# Mutations in a minibinder against MutT4

The target was the mutator protein MutT4 from the Terrabacteria group.

Target sequence: MVPTIDQSWYQHPHGTPTEAAAGGVILRQHRGCWWVALIREGSLPDYALPKGHVESGESLQVAARREIEEEAGFSDLQLLGELGVLERLNFSKTHWKITHYYLFQTEQVTPLPSDPKTHQVEWFPIDQLPPIFWPEQRQLLQQVRDEHLSSLECSN

Starting binder sequence: MTKKEYRKLLKKDKKELKRLVKEYGPASEEAVMAYAIFFEDWQDSGYIPTKKELKEEREFAHEILDEIDKYLKENQ

Folding the sequences together gives this model.
């Protein structure tokens, strides 16, 4: 069992270094419904959004596209919008992450992650999400469903 | 974080993970937690590894995941 993420991950401790990251929500339309690509990392059973560090001299959107291609394997991404910034400690509580999220759409069906053994990618209907490891990422996905996709929501 | 600190961090994480796998088994809560820490430090520690540096750790990561998969298959 992996521990439950509690409020302590969302309080910035004094002296903890800060890191910039970028990632995104990757959507596809299928049979009149929106689907989202989610990853499982390593041995962890719950799903997450693809994201990673911003490199020196790299714009936030370029970093997001690079990390999505590496971790989730999508290279054909149409930008739909910006989802804002979410902040928390990393899993080990060693640094504070400021993660910028973008909303993308793709026509690519088959994910091609760089290492499918360590990053397992699956499509889910946006209204039938699996367990999401990070609470703030689950909230972001719910916001996308409710605010960005309400006119195209899957009826049921 | 410096390259020296990064390498020291990964070495510490791998040593602890191997100890816990041996002591509690590859699918134990202790081993899964230790692997999650290693995985994060490997890819998201605040040091930006080169492609070569990422690849050097990939075999170790795959070996641990293979051990977990084998254990789960045999005990399901």
């Amino acid at each position: 069992m992996v521990p439950t993420i509690d409020q302590s991950w969302y309080q910035h401790p004094h002296g903890t270094p800060t890191e910039a990251a970028a990632g995104g929500v990757i959507l596809r339309q299928h049979r009149g419904c929106w689907w989202v690509a989610l990853i499982r990392e390593g041995s962890l059973p719950d799903y997450a959004l693809p994201k990673g560090h911003v490199e020196s001299g790299e714009s936030l959107q370029v970093a997001a596209r690079r990390e999505i291609e590496e971790e989730a394997g999508f290279s054909d991404l149409q930008l739909l919008g910006e989802l804002g910034v979410l902040e928390r400690l990393n899993f080990s509580k060693t640094h504070w992450k400021i993660t910028h999220y973008y909303l993308f759409q793709t026509e690519q069906v088959t994910p091609l992650p760089s290492d499918p053994k360590t990053h397992q990618v699956e499509w889910f209907p946006i209204d039938q999400l699996p367990p999401i490891f990070w609470p703030e990422q689950r909230q972001l996905l719910q916001q996308v469903r409710d605010e960005h996709l309400s006119s195209l929501e899957c009826s049921n | 974080m410096t390259k020296k600190e990064y390498r020291k961090l990964l070495k510490k994480d791998k040593k602890e993970l191997k100890r816990l796998v041996k002591e509690y088994g590859p699918a134990s809560e202790e081993a899964v937690m230790a692997y999650a820490i290693f995985f994060e430090d490997w890819q998201d520690s605040g040091y930006i590894p080169t492609k070569k540096e990422l690849k050097e750790e990939r075999e170790f990561a795959h070996e641990i995941l293979d051990e977990i998969d084998k254990y789960l298959k045999e005990n399901q």

All structures and binding effects described here were computed rather than measured, and would need experimental confirmation.

## 1. H62E

In a word, the prediction for H62E was worse, and by a wide margin. In the starting design, H62 on binder helix 3 hydrogen-bonded to target D115 and lay against target D115 and K117. The mutant could not be placed reliably on the target. A glutamate here would probably repel D115, and H62 was kept.

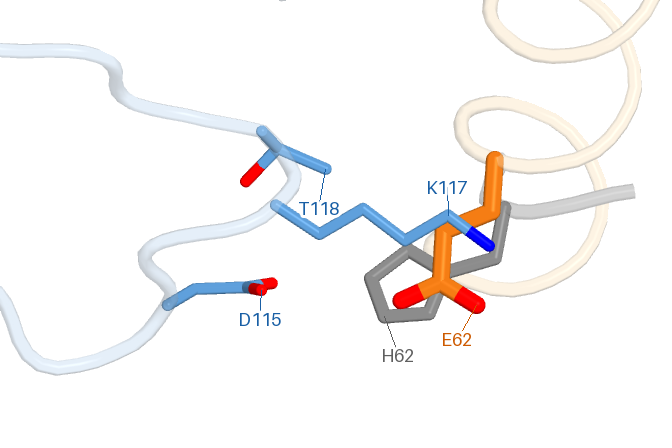
H62E near target D115, K117 and T118, with the old side chain in gray, the new one in orange and target residues in blue. The close-ups each come from a single predicted structure, whose polar contacts are dashed; the discussion ignores those that don't recur across predictions.

## 2. M33E

The sequence containing M33E was predicted to bind far more loosely than the starting design. M33, on binder helix 2, rested against target P3 and F91. No dependable complex emerged with glutamate, plausibly because burying a charge against these nonpolar rings is costly.

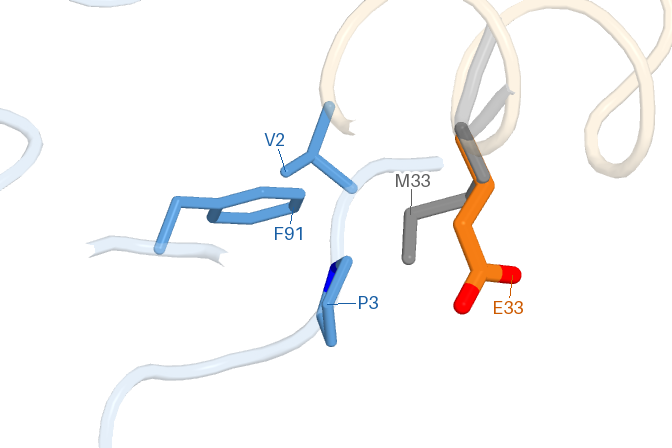
M33E overlaid on the earlier design's pose, with target V2, P3 and F91.

## 3. D66Q

With D66Q, the binder ranked far below the starting design in predicted binding. D66, on binder helix 3, formed a salt bridge with target K117. Glutamine can form hydrogen bonds but lacks the negative charge, which may explain why the mutant had no well-defined binding mode.

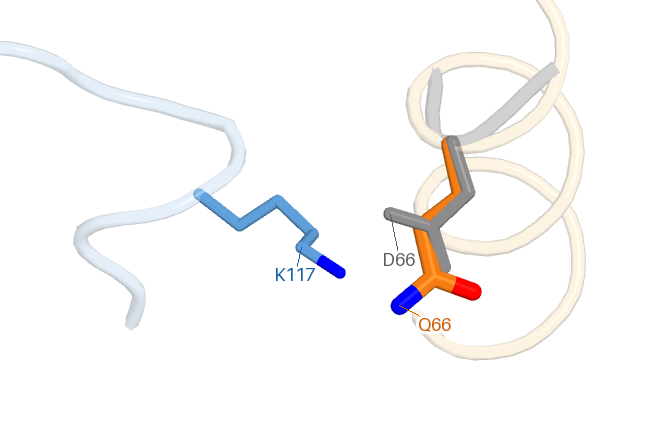
D66Q overlaid on the earlier design's pose, with target K117.

## 4. D44W

D44W was expected to leave the binder holding the target much less tightly. D44, in a binder loop, made a salt bridge with target K97 and a hydrogen bond from its backbone to target H95. The mutant's placement was uncertain. Either the lost charge or the bulk of tryptophan could have been responsible.

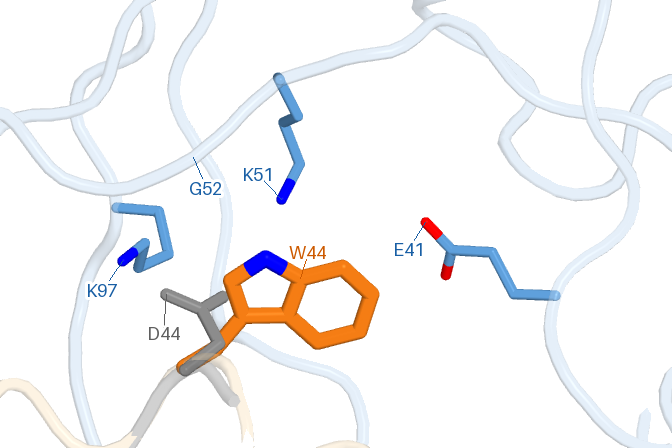
D44W overlaid on the earlier design's pose, with target E41, K51, G52 and K97.

## 5. M33K

According to the model, M33K greatly diminished binding. Lysine replaced the methionine lying against target P3 and F91, and no reliable arrangement was found. Since both charges had now fared badly, this patch appeared to need a nonpolar partner.

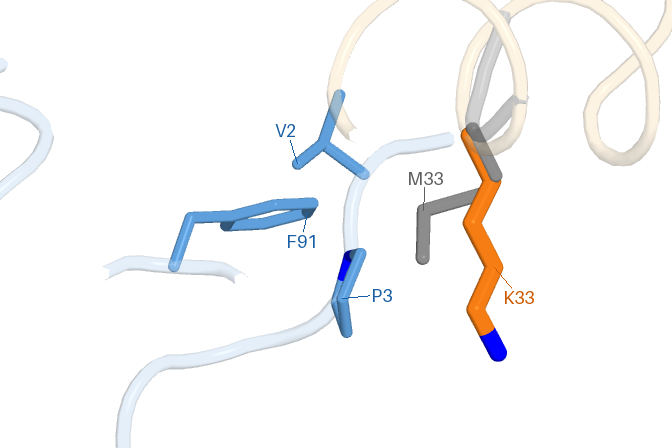
M33K overlaid on the earlier design's pose, with target V2, P3 and F91.

## 6. D41F

Computed binding strength for the D41F mutant was far lower than for the starting design. D41, on binder helix 2, only grazed target S92, yet the mutant gave no convincing complex. That marginal contact did not explain so large a loss.

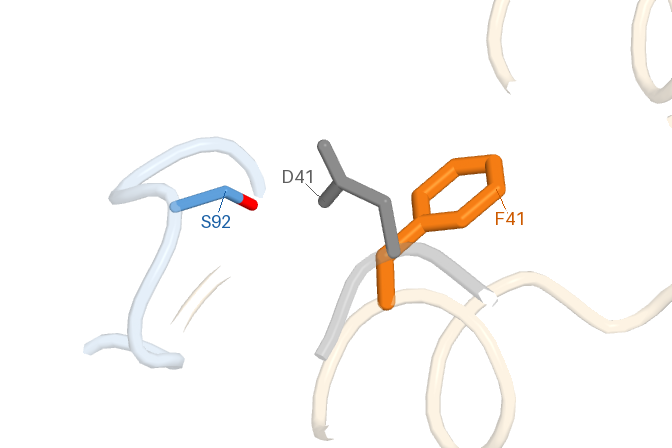
D41F with target S92.

## 7. Q43H

The predicted effect of Q43H was best summed up as neutral. Q43, on binder helix 2, brushed target H53 and H119, whereas the histidine settled against H119. Binder W42 gained contact with target T118 and binder D44 with target K97, while binder L65 lost contact with target K117. These shifts may have offset one another, and the mutation was not carried forward.

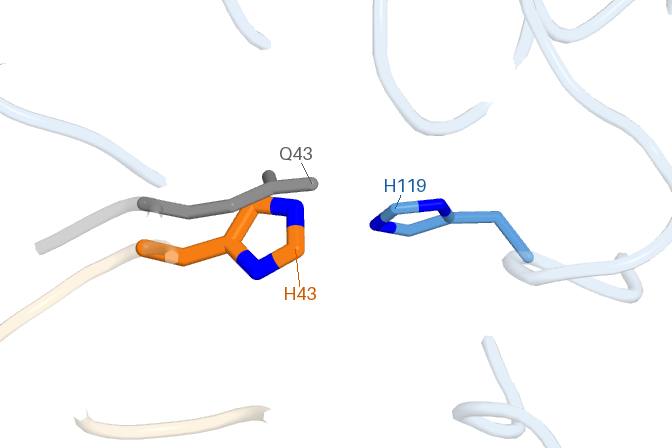
Q43H with target H119.

## 8. M33F

The sequence containing M33F bound about as tightly as the starting design in the model. Phenylalanine covered target P3 and F91 just as methionine had, consistent with a patch that accepts nonpolar side chains of different shapes. M33 was retained.

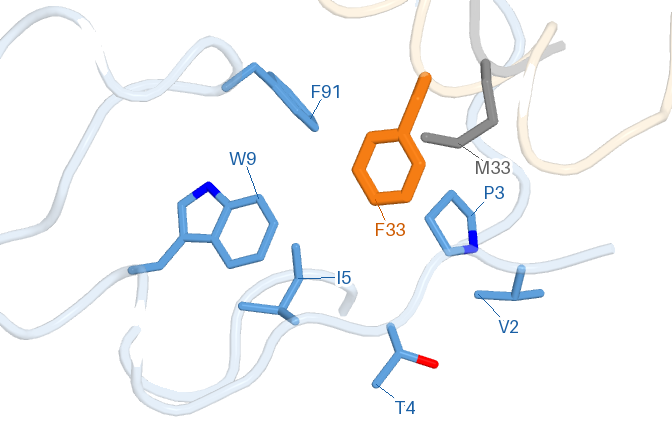
M33F with target V2, P3, T4, I5, W9 and F91.

## 9. M33V

With M33V, predicted binding ranked alongside that of the starting design, which remained the best design so far. The shorter valine only skimmed target M1, V2, P3 and F91, where methionine had made full contact with the last two. Avoiding charge therefore seemed to matter more here than filling the space.

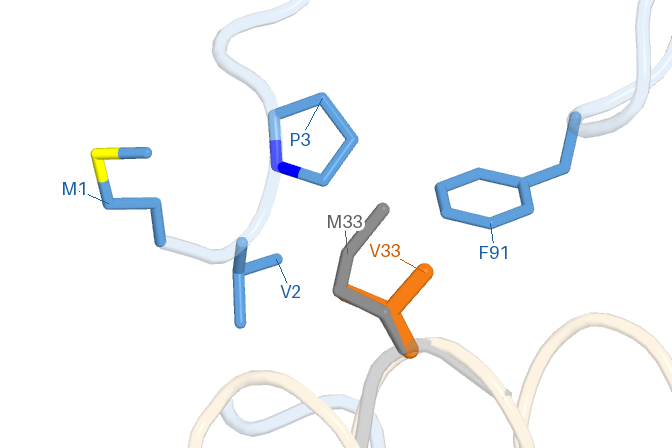
M33V with target M1, V2, P3 and F91.

## 10. E40I

E40I was predicted to leave the binder far less tightly bound. E40, on binder helix 2, lay against target N90 and F91 and hydrogen-bonded to N90, S92 and the backbone of F91 and S92. An isoleucine side chain can make none of these bonds, a likely reason that the mutant lacked a credible placement.

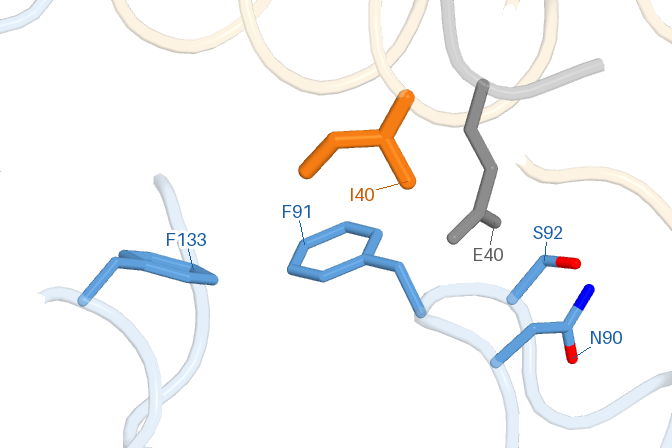
E40I with target N90, F91, S92 and F133.

## 11. E59K

The model indicated that E59K enhanced binding, and this mutant became the best design so far. Neither glutamate nor lysine at this position on binder helix 3 contacted the target consistently. Elsewhere, binder D44 gained contact with target G52, and binder E40 lost its hydrogen bond to target N90. The contacts did not clearly explain the gain, although an indirect effect of the charge reversal was possible.

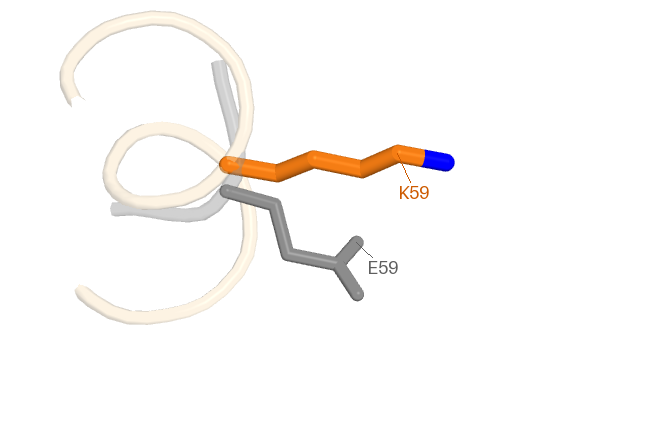
E59K, with no target residue close enough to be drawn.

## 12. E40I with K59 in place

When E40I was added to the E59K design, computed binding strength fell far below that of the best design so far. In this background, binder E40 sat against target N90 and F91, hydrogen-bonded to the F91 backbone and formed a salt bridge with target K97. Isoleucine again yielded no dependable complex, suggesting that these polar interactions remained important.

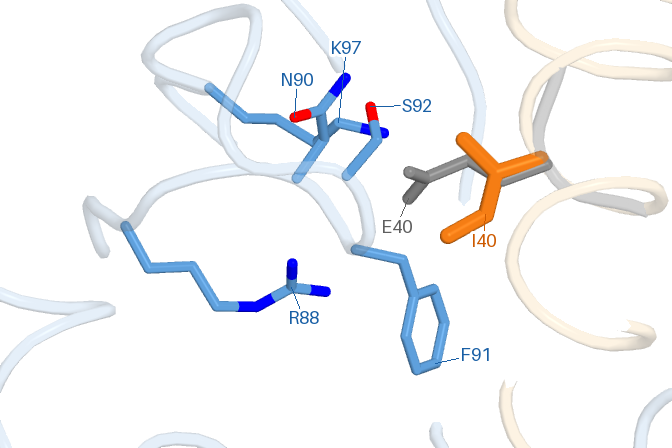
E40I overlaid on the earlier design's pose, with target R88, N90, F91, S92 and K97.

## 13. S28E

In short, S28E was predicted to be much worse than the best design so far. S28, in a binder loop, made only glancing contact with target M1, and the mutant could not be positioned with confidence. The contacts offered no clear cause, though serine may have supported the local shape of the binder.

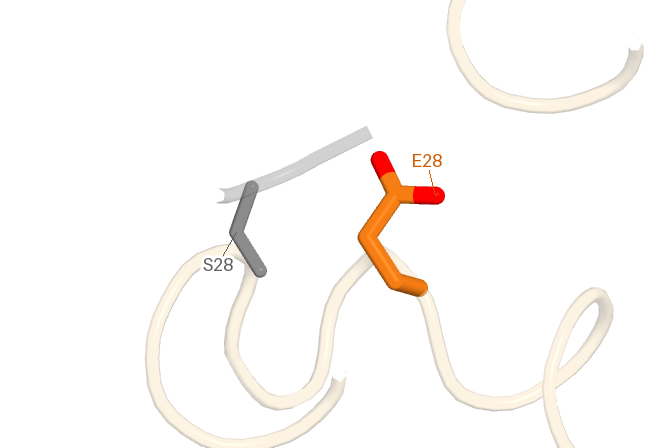
S28E overlaid on the earlier design's pose, with no target residue close enough to be drawn.

## 14. L65S

The sequence containing L65S was modelled as binding far more loosely than the best design so far. L65, on binder helix 3, spanned two target loops, touching G42 and S43 in one and K117 and T118 in the other. Serine made only a hydrogen bond from its backbone to target S43, while binder W42 gained contact with target T118. Neither apparently replaced the nonpolar bulk of leucine.

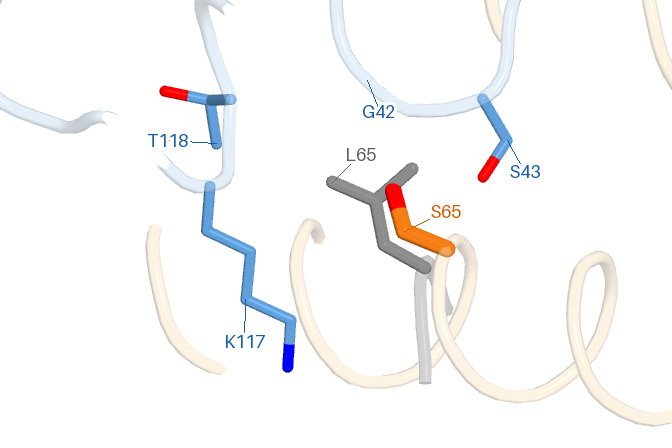
L65S with target G42, S43, K117 and T118.

## 15. E40V

With E40V, expected binding ranked far below the best design so far. Valine still touched target F91 but gave up the hydrogen bond to its backbone, the contact with target N90 and the salt bridge with target K97.

Elsewhere, binder D41 and the backbone of binder S45 gained hydrogen bonds to target S92 and H95, respectively, and binder D44 pressed against target K97. Binder E29 and V32 lost contact with target P3, as did binder I37 with target S92. As with isoleucine, losing the carboxylate probably drove the decline, and E40 was kept.

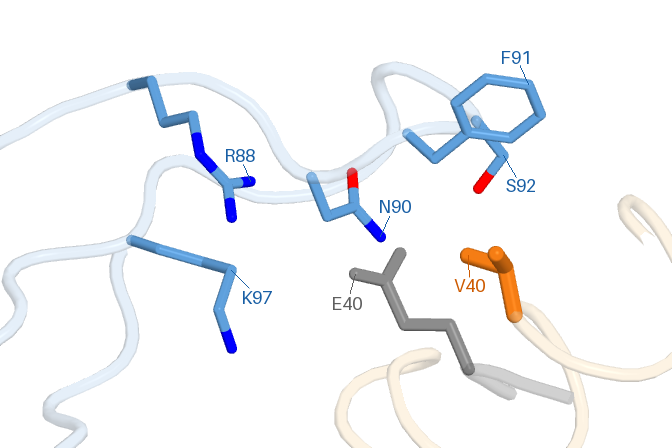
E40V with target R88, N90, F91, S92 and K97.

## 16. Y35F

Y35F was predicted to leave the binder holding the target more tightly than the best design so far, and it was kept alongside E59K. Y35, on binder helix 2, had rested on target G42 and S43. F35 retained only the G42 contact, and binder F39 now reached G42 as well. Removing the hydroxyl may have let both rings fit this loop better, or avoided partly burying a polar group.

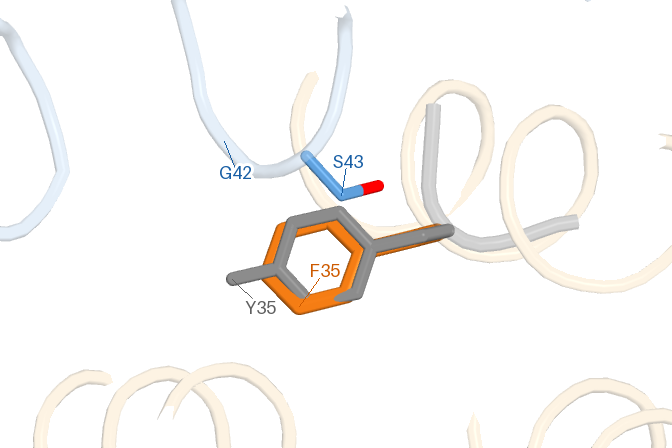
Y35F with target G42 and S43.

## Final design and target preferences

The best design overall was Y35F/E59K. It was predicted to bind far better than the starting design, with a confidently modelled interface.

Final binder sequence: MTKKEYRKLLKKDKKELKRLVKEYGPASEEAVMAFAIFFEDWQDSGYIPTKKELKEERKFAHEILDEIDKYLKENQ

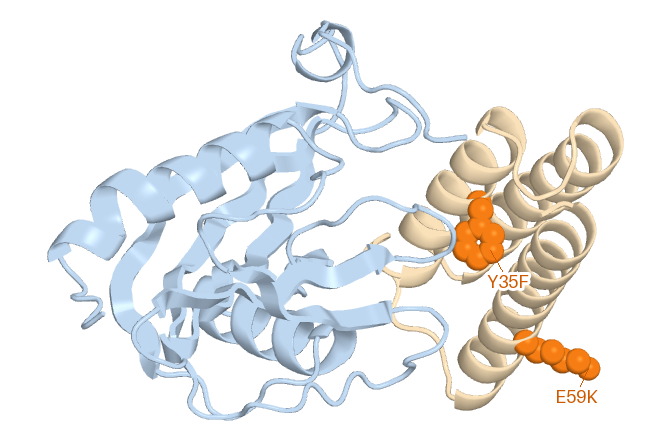
The final complex, with the target in pale blue, the binder in pale orange and the Y35F/E59K side chains as orange spheres.

The predictions favored a largely nonpolar face on binder helix 2. Binder V32, M33, A36 and I37 covered the target surface around P3 and F91, although only position 33 among these was varied. It accepted methionine, phenylalanine or valine. Phenylalanine was preferred to tyrosine at binder position 35, where it joined F39 against target G42, and leucine was strongly preferred to serine at position 65.

Around these contacts, the predictions favored matched polar partners. These were acidic binder residues at 40 and 44 for target K97, with E40 also bonding to the target F91 backbone, histidine at 62 for target D115, and aspartate at 66 for target K117. Binder R58 also paired with D115 but was not varied. Lysine was favored over glutamate at binder position 59 despite making no steady contact.

The binder changes to avoid, by these predictions, were a charge at 33, an acid at 62, a small polar residue at 65 and loss of the carboxylate at 40, 44 or 66. S28E and D41F were also strongly disfavored, so a position with little target contact was not necessarily free to change.